The starting design is a 91-residue minibinder directed at a GIY-YIG nuclease family protein from Nitrososphaerota.

Target: MRGVYLLQVKILEDIEVEVGKLGSFRFEKGIYVYVGSDQRNVEKRIKRHASKNKKKKWHIDYVTAHDKAAVSAAYIYDLPKTYECEIAGIISELGSKMFRGFGSSDCRCPSHFFKIGREFNEIISEISNRVKAQPVSKIEFS

Starting design: QEEEDKEEFNQLGELEEFEGHLFIVLDDNGKEYFLEGKSDMLDFLKANRNSPNYKAYKEVLKKVYLYAKAKDYDTADKEMEEFNAKIKAQQ

Co-folded model of the target and the binder:
């Protein structure tokens, strides 16, 4: 299935990460959200994000492959790719800390990666209300 | 061996990346490897050159490559999933 997905990324302690040629970033301990989409098999893409056994190809890979970071959950919306940037915009409006350039090289959004201060379920509820759809799936990782 | 595998795959075609499509292959222990292009397939074969399943891995990856080249990703996925089921059954 195609879909737009949100990754819940837990960063367990303050880390500094060299993100390819984008530069060095400092990530505080906390809960983060990444917004992405896939045109063919969103579950395979999410499984790859959660894995430590992967090449660092995308900016987000440098974070999710880090020993102190993990994808703890993913939420899938049965929505076209055009909703990826719309959802990133909603998260930005909720006062989330933005990391410019992450996951947005193919679109006009400033970022698809955010540190959140709200409960993740509140973020999901607000997104769902505004896009008038509910997640069709939630995947939890141990 | 590595150069022989590279030549074999180069003879199949010039497709380097699978247009954002993702394949998953299981190693002998069921560990997942993510394949997004020809180089990922070759890296997997290099990492598993001593596997008793090495020839079977090469055979399925060549088949999957050809279906991907033909843009028949549904058949490519089916071949890969059927192969992985056989590997998993050896567990």
């Amino acid at each position: 299935m195609r879909g737009v997905y949100l990754l819940q990324v837990k960063i367990l302690e303050d880390i500094e990460v060299e993100v390819g040629k984008l530069g060095s970033f400092r990530f505080e301990k906390g809960i983060y959200v990444y917004v992405g989409s896939d045109q063919r098999n969103v579950e395979k893409r999410i499984k790859r994000h959660a894995s430590k056994n992967k090449k660092k190809k995308w900016h987000i890979d440098y974070v999710t492959a880090h020993d102190k970071a993990a994808v703890s959950a993913a939420y899938i919306y049965d929505l076209p790719k055009t909703y990826e940037c719309e959802i990133a915009g909603i998260i930005s409006e909720l006062g989330s800390k933005m990391f410019r350039g992450f996951g947005s090289s193919d679109c006009r959004c400033p970022s698809h990666f955010f540190k959140i201060g709200r409960e993740f379920n509140e973020i999901i509820s607000e997104i769902s209300n505004r896009v008038k759809a509910q997640p069709v799936s939630k995947i939890e990782f141990s | 061996q590595e150069e022989e595998d590279k030549e074999e795959f180069n003879q199949l075609g010039e497709l380097e990346e699978f247009e954002g499509h993702l394949f998953i292959v299981l190693d002998d222990n069921g560990k997942e490897y993510f394949l997004e292009g020809k180089s990922d397939m070759l890296d997997f074969l290099k990492a598993n050159r001593n596997s008793p399943n090495y020839k079977a891995y090469k055979e399925v990856l060549k088949k999957v490559y050809l279906y991907a080249k033909a843009k028949d990703y549904d058949t490519a996925d089916k071949e890969m999933e059927e192969f992985n089921a056989k590997i998993k059954a050896q567990q």

The binder sits against a strongly basic surface. Its Leu22, Ile24 and Phe34 rest on a target helix bearing Lys44, Arg45, Lys47 and Arg48, while its His21 and Tyr73 meet the target's Arg40. Acidic binder residues form salt bridges around these contacts. Every structure here is computed, and each gain, loss or lack of effect is an estimate rather than a measurement. Each candidate is compared with its parent, the best design up to that point.

## Candidate 1

Changing Tyr33 to Phe, Glu36 to Asp and Asp40 to His ranks far lower, with no reliable placement on the target. In the parent, Glu36 pairs with the target's Arg45 and Arg48, and Asp40 with its Lys55, while Tyr33 only grazes its Asn53. Shortening one acid and removing another may undermine these salt bridges.

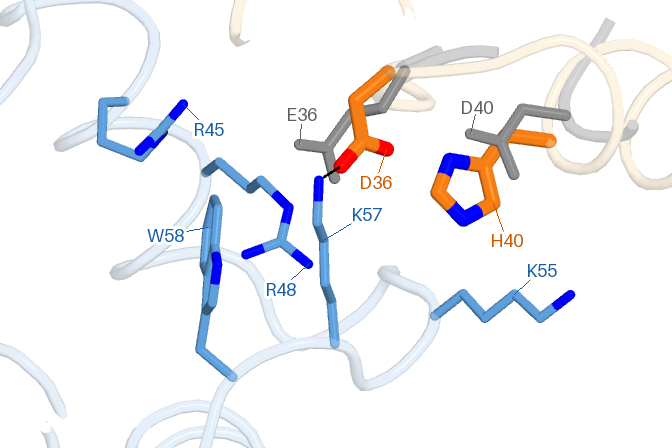
Glu36 to Asp and Asp40 to His near Arg45, Arg48 and Lys55, with old side chains gray, new ones orange and target residues blue. Dashes in these pictures mark polar contacts in a single prediction; some don't hold up in repeat predictions, and the text doesn't count them.

## Candidate 2

With His21 to Lys, Tyr33 to Gln and Phe34 to Leu, the design ranks far lower and finds no convincing fit. His21 hydrogen-bonds to the target's Arg40 in the parent, where lysine might be repelled. Leucine may also cover less of the target's Lys47, Arg48 and Ser51 than Phe34 does.

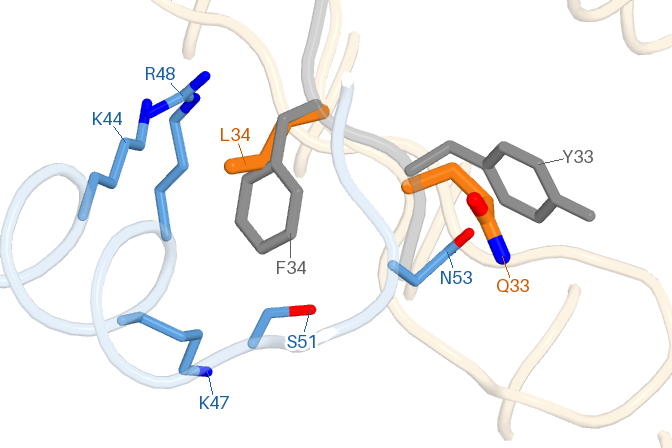
Phe34 to Leu and Tyr33 to Gln, laid onto the parent's pose near the target's Lys47, Arg48 and Asn53.

## Candidate 3

Phe34 to Gln alone ranks far lower, leaving the binder's position uncertain. This second-strand ring lies against the target's Lys47, Arg48 and Ser51. In the starting arrangement, a polar amide seems a poor substitute for its contact with the hydrocarbon stems of the basic side chains.

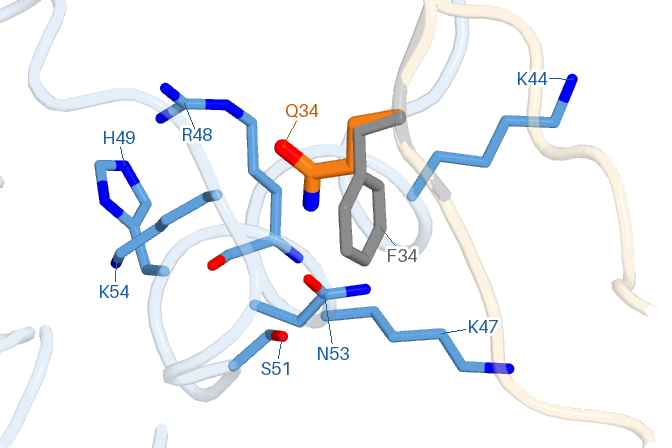
Phe34 to Gln, laid onto the parent's pose beside the target's Lys47, Arg48 and Ser51.

## Candidate 4

Leu22 to Phe, Lys31 to Gly and Asp77 to Leu together rank far lower, and no dependable complex emerges. The changes enlarge a loop residue facing the target helix, remove a side chain touching the target's Asn53, and eliminate the acid paired with its Lys44. Their separate costs are unknown.

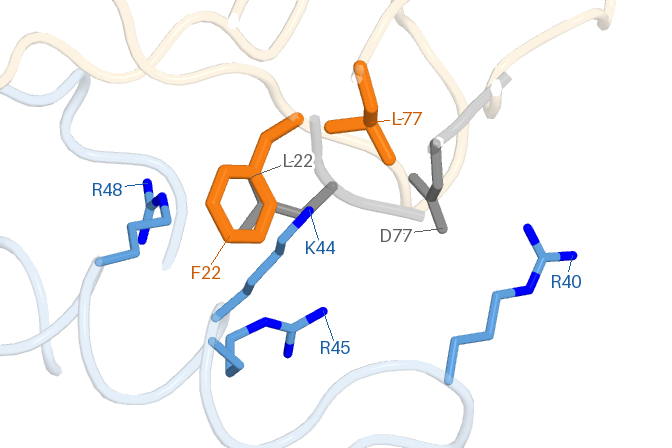
Leu22 to Phe and Asp77 to Leu near the target's Arg40, Lys44, Arg45 and Arg48.

## Candidate 5

The combination of His21 to Tyr, Lys31 to Arg and Phe34 to Ala ranks higher and becomes the parent. The binder shifts on the target. Tyr21 stays against the target's Arg40 and hydrogen-bonds to its Lys44, while Arg31 stretches along its Asn53, Lys54 and Lys55 despite the nearby like charge. Ala34 leaves the old ring's site and, with Leu22, meets the target's Trp58.

The binder's Gly30 gains a backbone hydrogen bond to the target's Asn53, while Glu17 loses its salt bridge and Gly20 its hydrogen bond. The small alanine may permit this new seating, but no change can be credited alone.

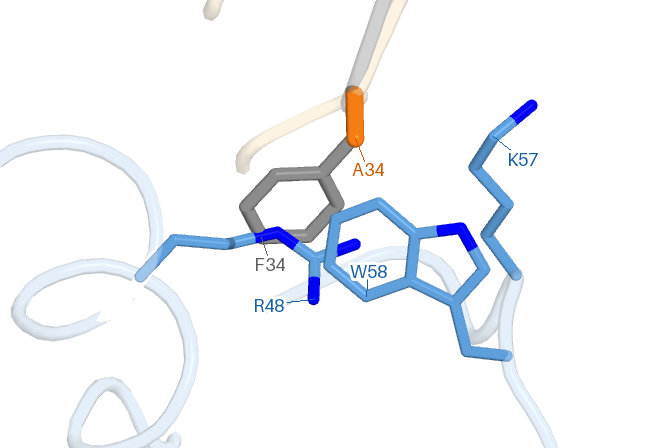
Phe34 to Ala near the target's Arg48, Lys57 and Trp58, with the old binder laid onto the new pose.

## Candidate 6

Gly13 to Glu, Arg31 to Gly and Ala34 to Phe yield a design that ranks lower. The binder moves again, and Phe34 returns to the target's Lys47, Arg48 and Ser51. Gly31 makes no lasting contact, nor does position 13 in either form, and Leu22 leaves the target's Trp58. The partial return to the starting contacts suggests that position 31 or 34 helps set the seating.

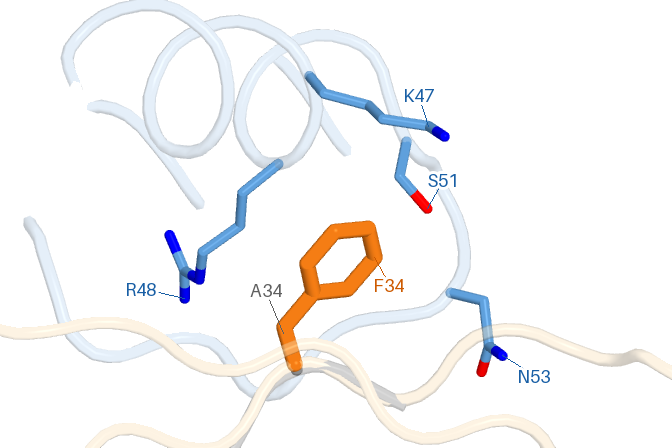
Ala34 to Phe near the target's Lys47, Arg48 and Ser51, with the old binder laid onto the new pose.

## Candidate 7

Changing Glu19 to Lys, Leu22 to Met and Gly30 to Arg ranks lower. Lys19 gives up a salt bridge to the target's Lys81 and holds its Gln39 only by a backbone hydrogen bond. Met22 adds contact with the target's Arg48, and Arg30 keeps the bond to its Asn53. Extra positive charge facing a basic surface plausibly outweighs the added contact.

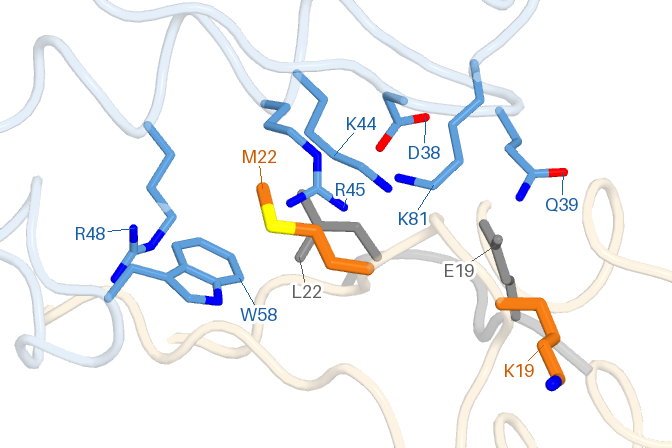
Leu22 to Met and Glu19 to Lys near the target's Gln39, Arg48, Trp58 and Lys81.

## Candidate 8

A candidate with Ile24 to Asp, Glu36 to Asp and Tyr73 to Gly ranks far lower. On the first strand, Asp24 pairs with the target's Lys44 but loses contact with its Arg48. Asp36 switches from the target's Arg45 to its Lys57, and Gly73 has no ring to lay against its Arg40. Leu22 also loses its backbone hydrogen bond to the target's Lys44. New salt bridges apparently cannot make up for these losses.

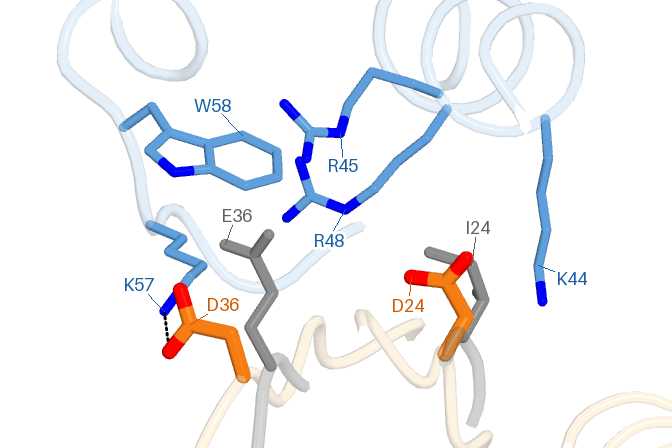
Ile24 to Asp and Glu36 to Asp near the target's Lys44, Arg45, Arg48 and Lys57.

## Candidate 9

Glu19 to Ile, Ile24 to Phe and Tyr73 to Gln rank far lower as a set. Ile19 scarcely reaches the target's Gln39, and Gln73 touches its Arg40 without the former hydrogen bond. Phe24 covers more of the target helix, yet Leu22 again loses its backbone bond to the target's Lys44, so the ring may be crowding the neighbouring loop.

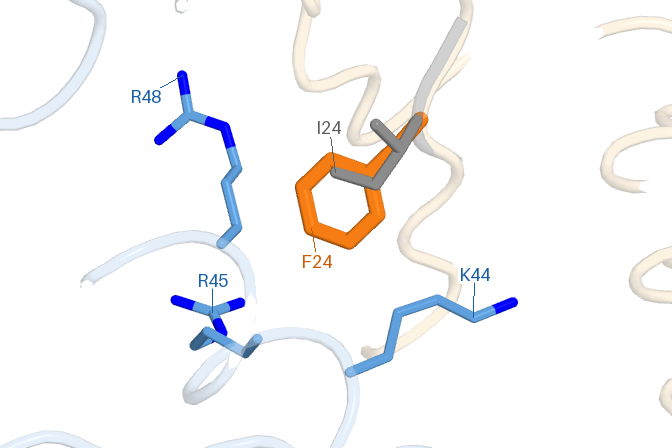
Ile24 to Phe beside the target's Lys44, Arg45 and Arg48.

## Candidate 10

When Ile24 to Phe accompanies Tyr33 to Ala and Ala34 to Gly, the design ranks far lower and has no settled position. In the parent, Tyr33 touches the target's Lys55 and Ala34 its Trp58. Trimming both may weaken these contacts and loosen the strand, compounding any crowding at position 24.

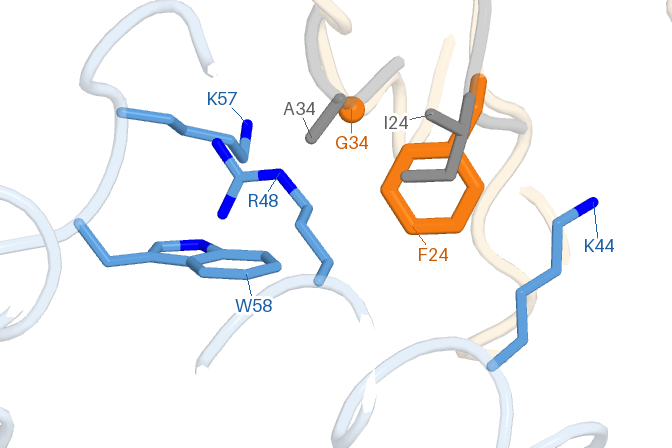
Ile24 to Phe and Ala34 to Gly near the target's Lys44, Arg48 and Trp58.

## Candidate 11

Glu19 to Phe, Leu22 to Phe and Tyr73 to Trp rank higher together, and all are carried forward. Phe22 keeps the backbone bond to the target's Lys44 and spreads across its Lys44, Arg45, Arg48 and Trp58. Trp73 lies against the target's Arg40, though without tyrosine's hydrogen bond. Phe19 loses the glutamate's polar contacts, but neighbouring Gly20 gains a backbone bond to the target's Gln39.

Aromatic rings suit arginine and the stems of lysines, which may explain the gain. Phe22 also appeared in candidate 4, so its effect presumably depends on the seating or the accompanying changes.

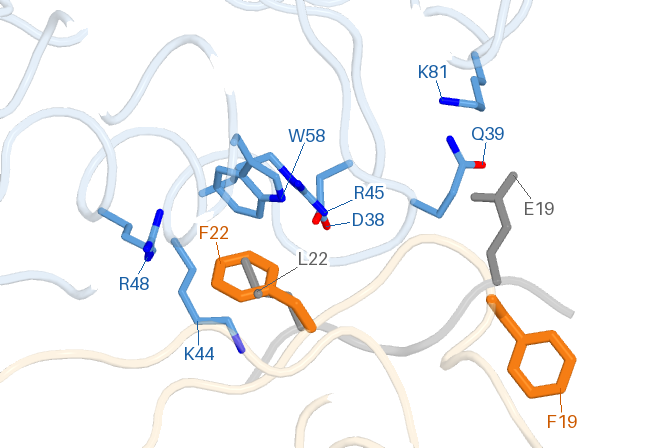
Leu22 to Phe and Glu19 to Phe near the target's Gln39, Lys44, Arg45, Arg48 and Trp58.

## Candidate 12

The design bearing Phe23 to Met, Asp74 to Ser and Asp77 to Asn ranks far lower. Position 23 only brushes the target either way. On the fourth helix, however, Ser74 loses the salt bridge to the target's Arg40, and Asn77 those to its Arg40 and Lys44. Since asparagine nearly matches aspartate in shape, lost charge is a likely cause.

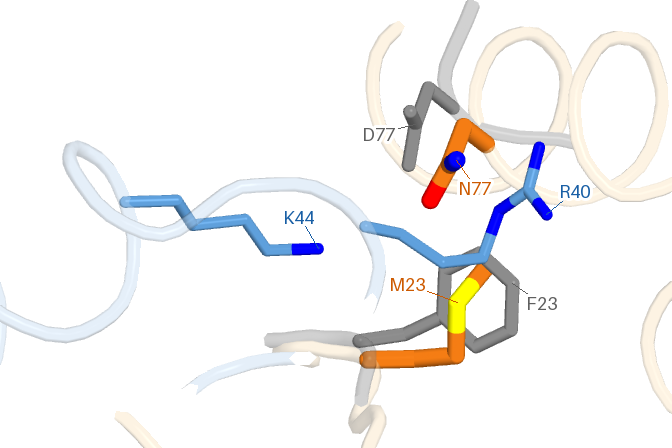
Asp77 to Asn and Phe23 to Met near the target's Arg40 and Lys44.

## Candidate 13

Glu32 to Asp, made alone, ranks higher and gives the next parent. Both residues form backbone hydrogen bonds with the target's Asn53 and Lys55 and touch its Lys54. Aspartate also rests against the target's Arg48 and forms a salt bridge with it, suggesting that the shorter side chain places its charge better. Ile24 regains contact with the target's Lys44, while Ala34 leaves its Trp58.

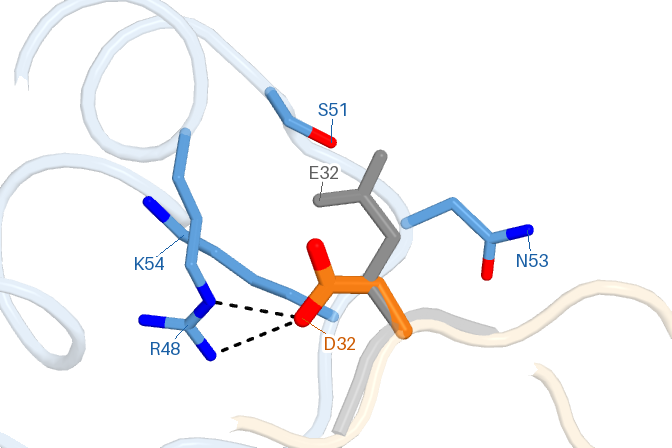
Glu32 to Asp beside the target's Arg48, Asn53 and Lys54.

## Candidate 14

Changing Asn29 to Thr, Gly30 to Thr and Glu36 to Tyr ranks far lower, with no trustworthy arrangement of the complex. The parent's Glu36 bridges the target's Arg45 and Lys57 and hydrogen-bonds to its Trp58; tyrosine cannot supply that charge. Branched threonines might also distort the backbone where Gly30 bonds to the target's Asn53.

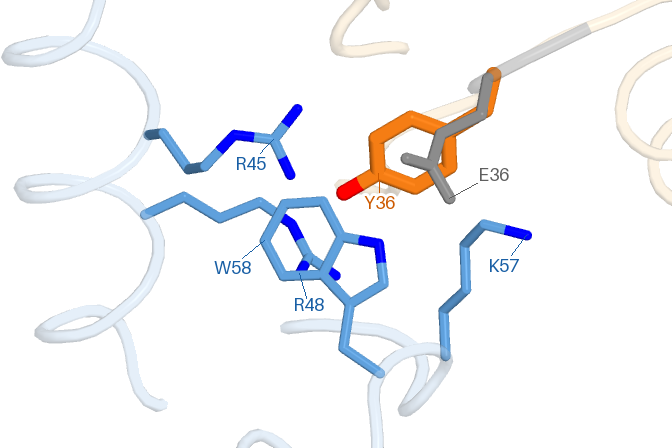
Glu36 to Tyr, laid onto the parent's pose near the target's Arg45, Lys57 and Trp58.

## Candidate 15

With Tyr33 to Met, Asp74 to Asn and Asp77 to Met, the candidate ranks far lower and cannot be placed reliably. As in candidate 12, the acids facing the target's Arg40 and Lys44 are gone, which supports a role for their charge. Losing the Tyr33 ring beside the target's Lys55 may also contribute.

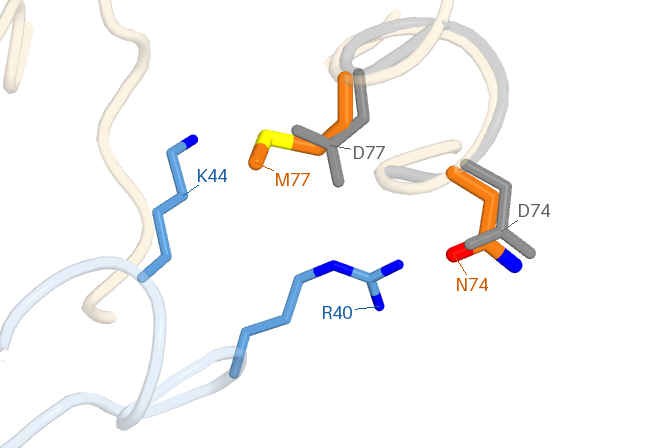
Asp77 to Met and Asp74 to Asn, laid onto the parent's pose near the target's Arg40 and Lys44.

## Candidate 16

Ile24 to Trp, Arg31 to Lys and Asp74 to Gln produce a design that ranks lower. Lys31 preserves arginine's contacts, whereas Trp24 trades the target's Lys44 for its Lys47. Gln74 no longer engages the target's Arg40, and salt bridges from Asp77 to that arginine and from Glu36 to the target's Arg45 also disappear. The weakened charge pairing probably contributes.

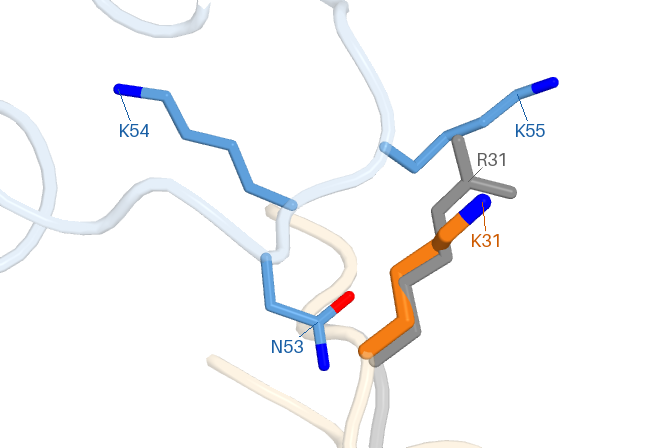
Arg31 to Lys beside the target's Asn53, Lys54 and Lys55.

## Candidate 17

On its own, Asp32 to Trp ranks far lower and leaves the docking unresolved. Tryptophan cannot form the salt bridge to the target's Arg48, and its bulk may disrupt the backbone bonds to the target's Asn53 and Lys55.

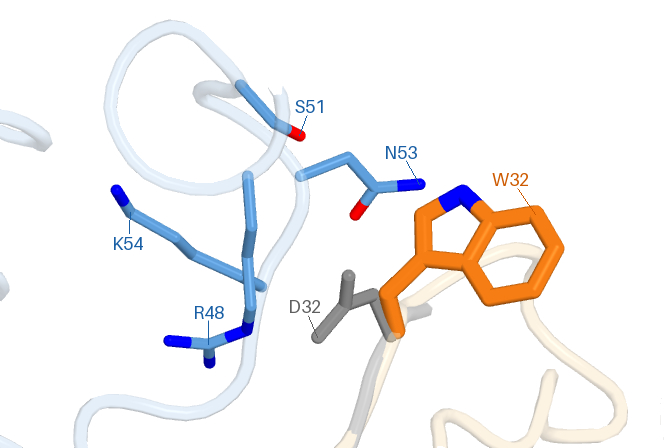
Asp32 to Trp, laid onto the parent's pose near the target's Arg48, Asn53 and Lys54.

## Candidate 18

Ile24 to Leu, Arg31 to Lys and Asp40 to Phe rank far lower in combination, with no credible fit. The first two changes are conservative, although leucine may sit differently against the target's Lys44 and Arg48. The third removes a salt bridge from the binder's second helix to the target's Lys57, a plausible but unisolated cause.

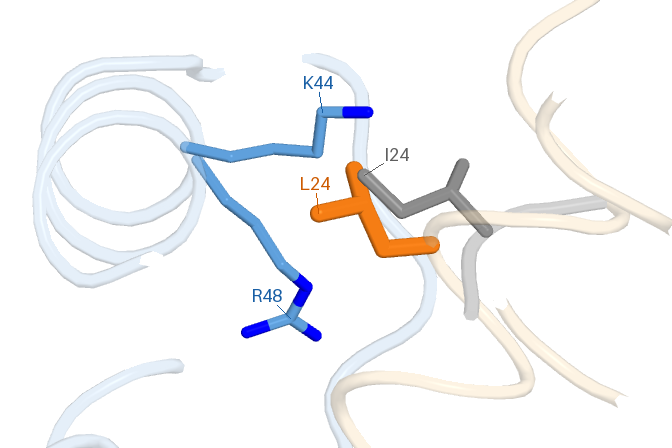
Ile24 to Leu beside the target's Lys44 and Arg48.

## What the target asks of a binder

The best design overall is candidate 13, which ranks far higher than the start and has a confidently predicted interface. It carries Phe19, Tyr21, Phe22, Arg31, Asp32, Ala34 and Trp73.

Final design: QEEEDKEEFNQLGELEEFFGYFFIVLDDNGRDYALEGKSDMLDFLKANRNSPNYKAYKEVLKKVYLYAKAKDWDTADKEMEEFNAKIKAQQ

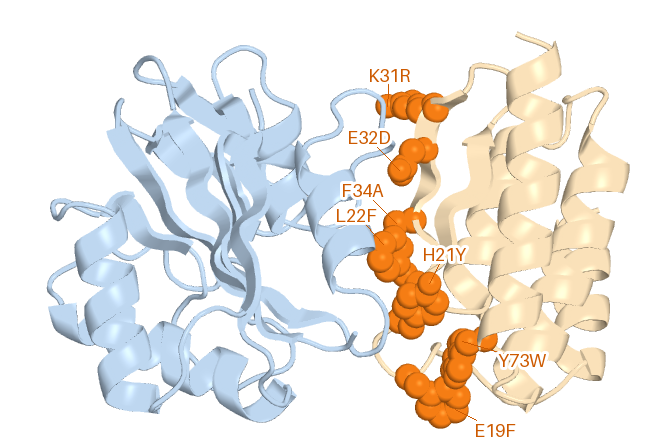
The final complex, with the target pale blue, the binder pale orange and side chains that differ from the start as orange spheres.

The predictions favor a binder that both covers the target's basic side chains and answers their charge. Aromatic residues at binder positions 21, 22 and 73 lie over the target's Arg40, its helix and its Trp58, with Ile24 alongside. Acids complete the interface: Asp32 for the target's Arg48, Glu36 for its Arg45 and Lys57, Asp40 for its Lys57, Asp74 for its Arg40, and Asp77 for its Arg40 and Lys44.

The favored seating also holds the binder's second strand against the target loop from Asn53 to Lys55, with backbone bonds from Gly30 and Asp32, side-chain contacts from Arg31 and Tyr33, and a small alanine at position 34. The predictions argue against neutralizing the acids, adding bulk at position 32, replacing Ile24 or disturbing the backbone bond from position 22 to the target's Lys44. Within this seating, only the preference for aspartate at position 32 rests on isolated changes; the rest is inferred from changes made together.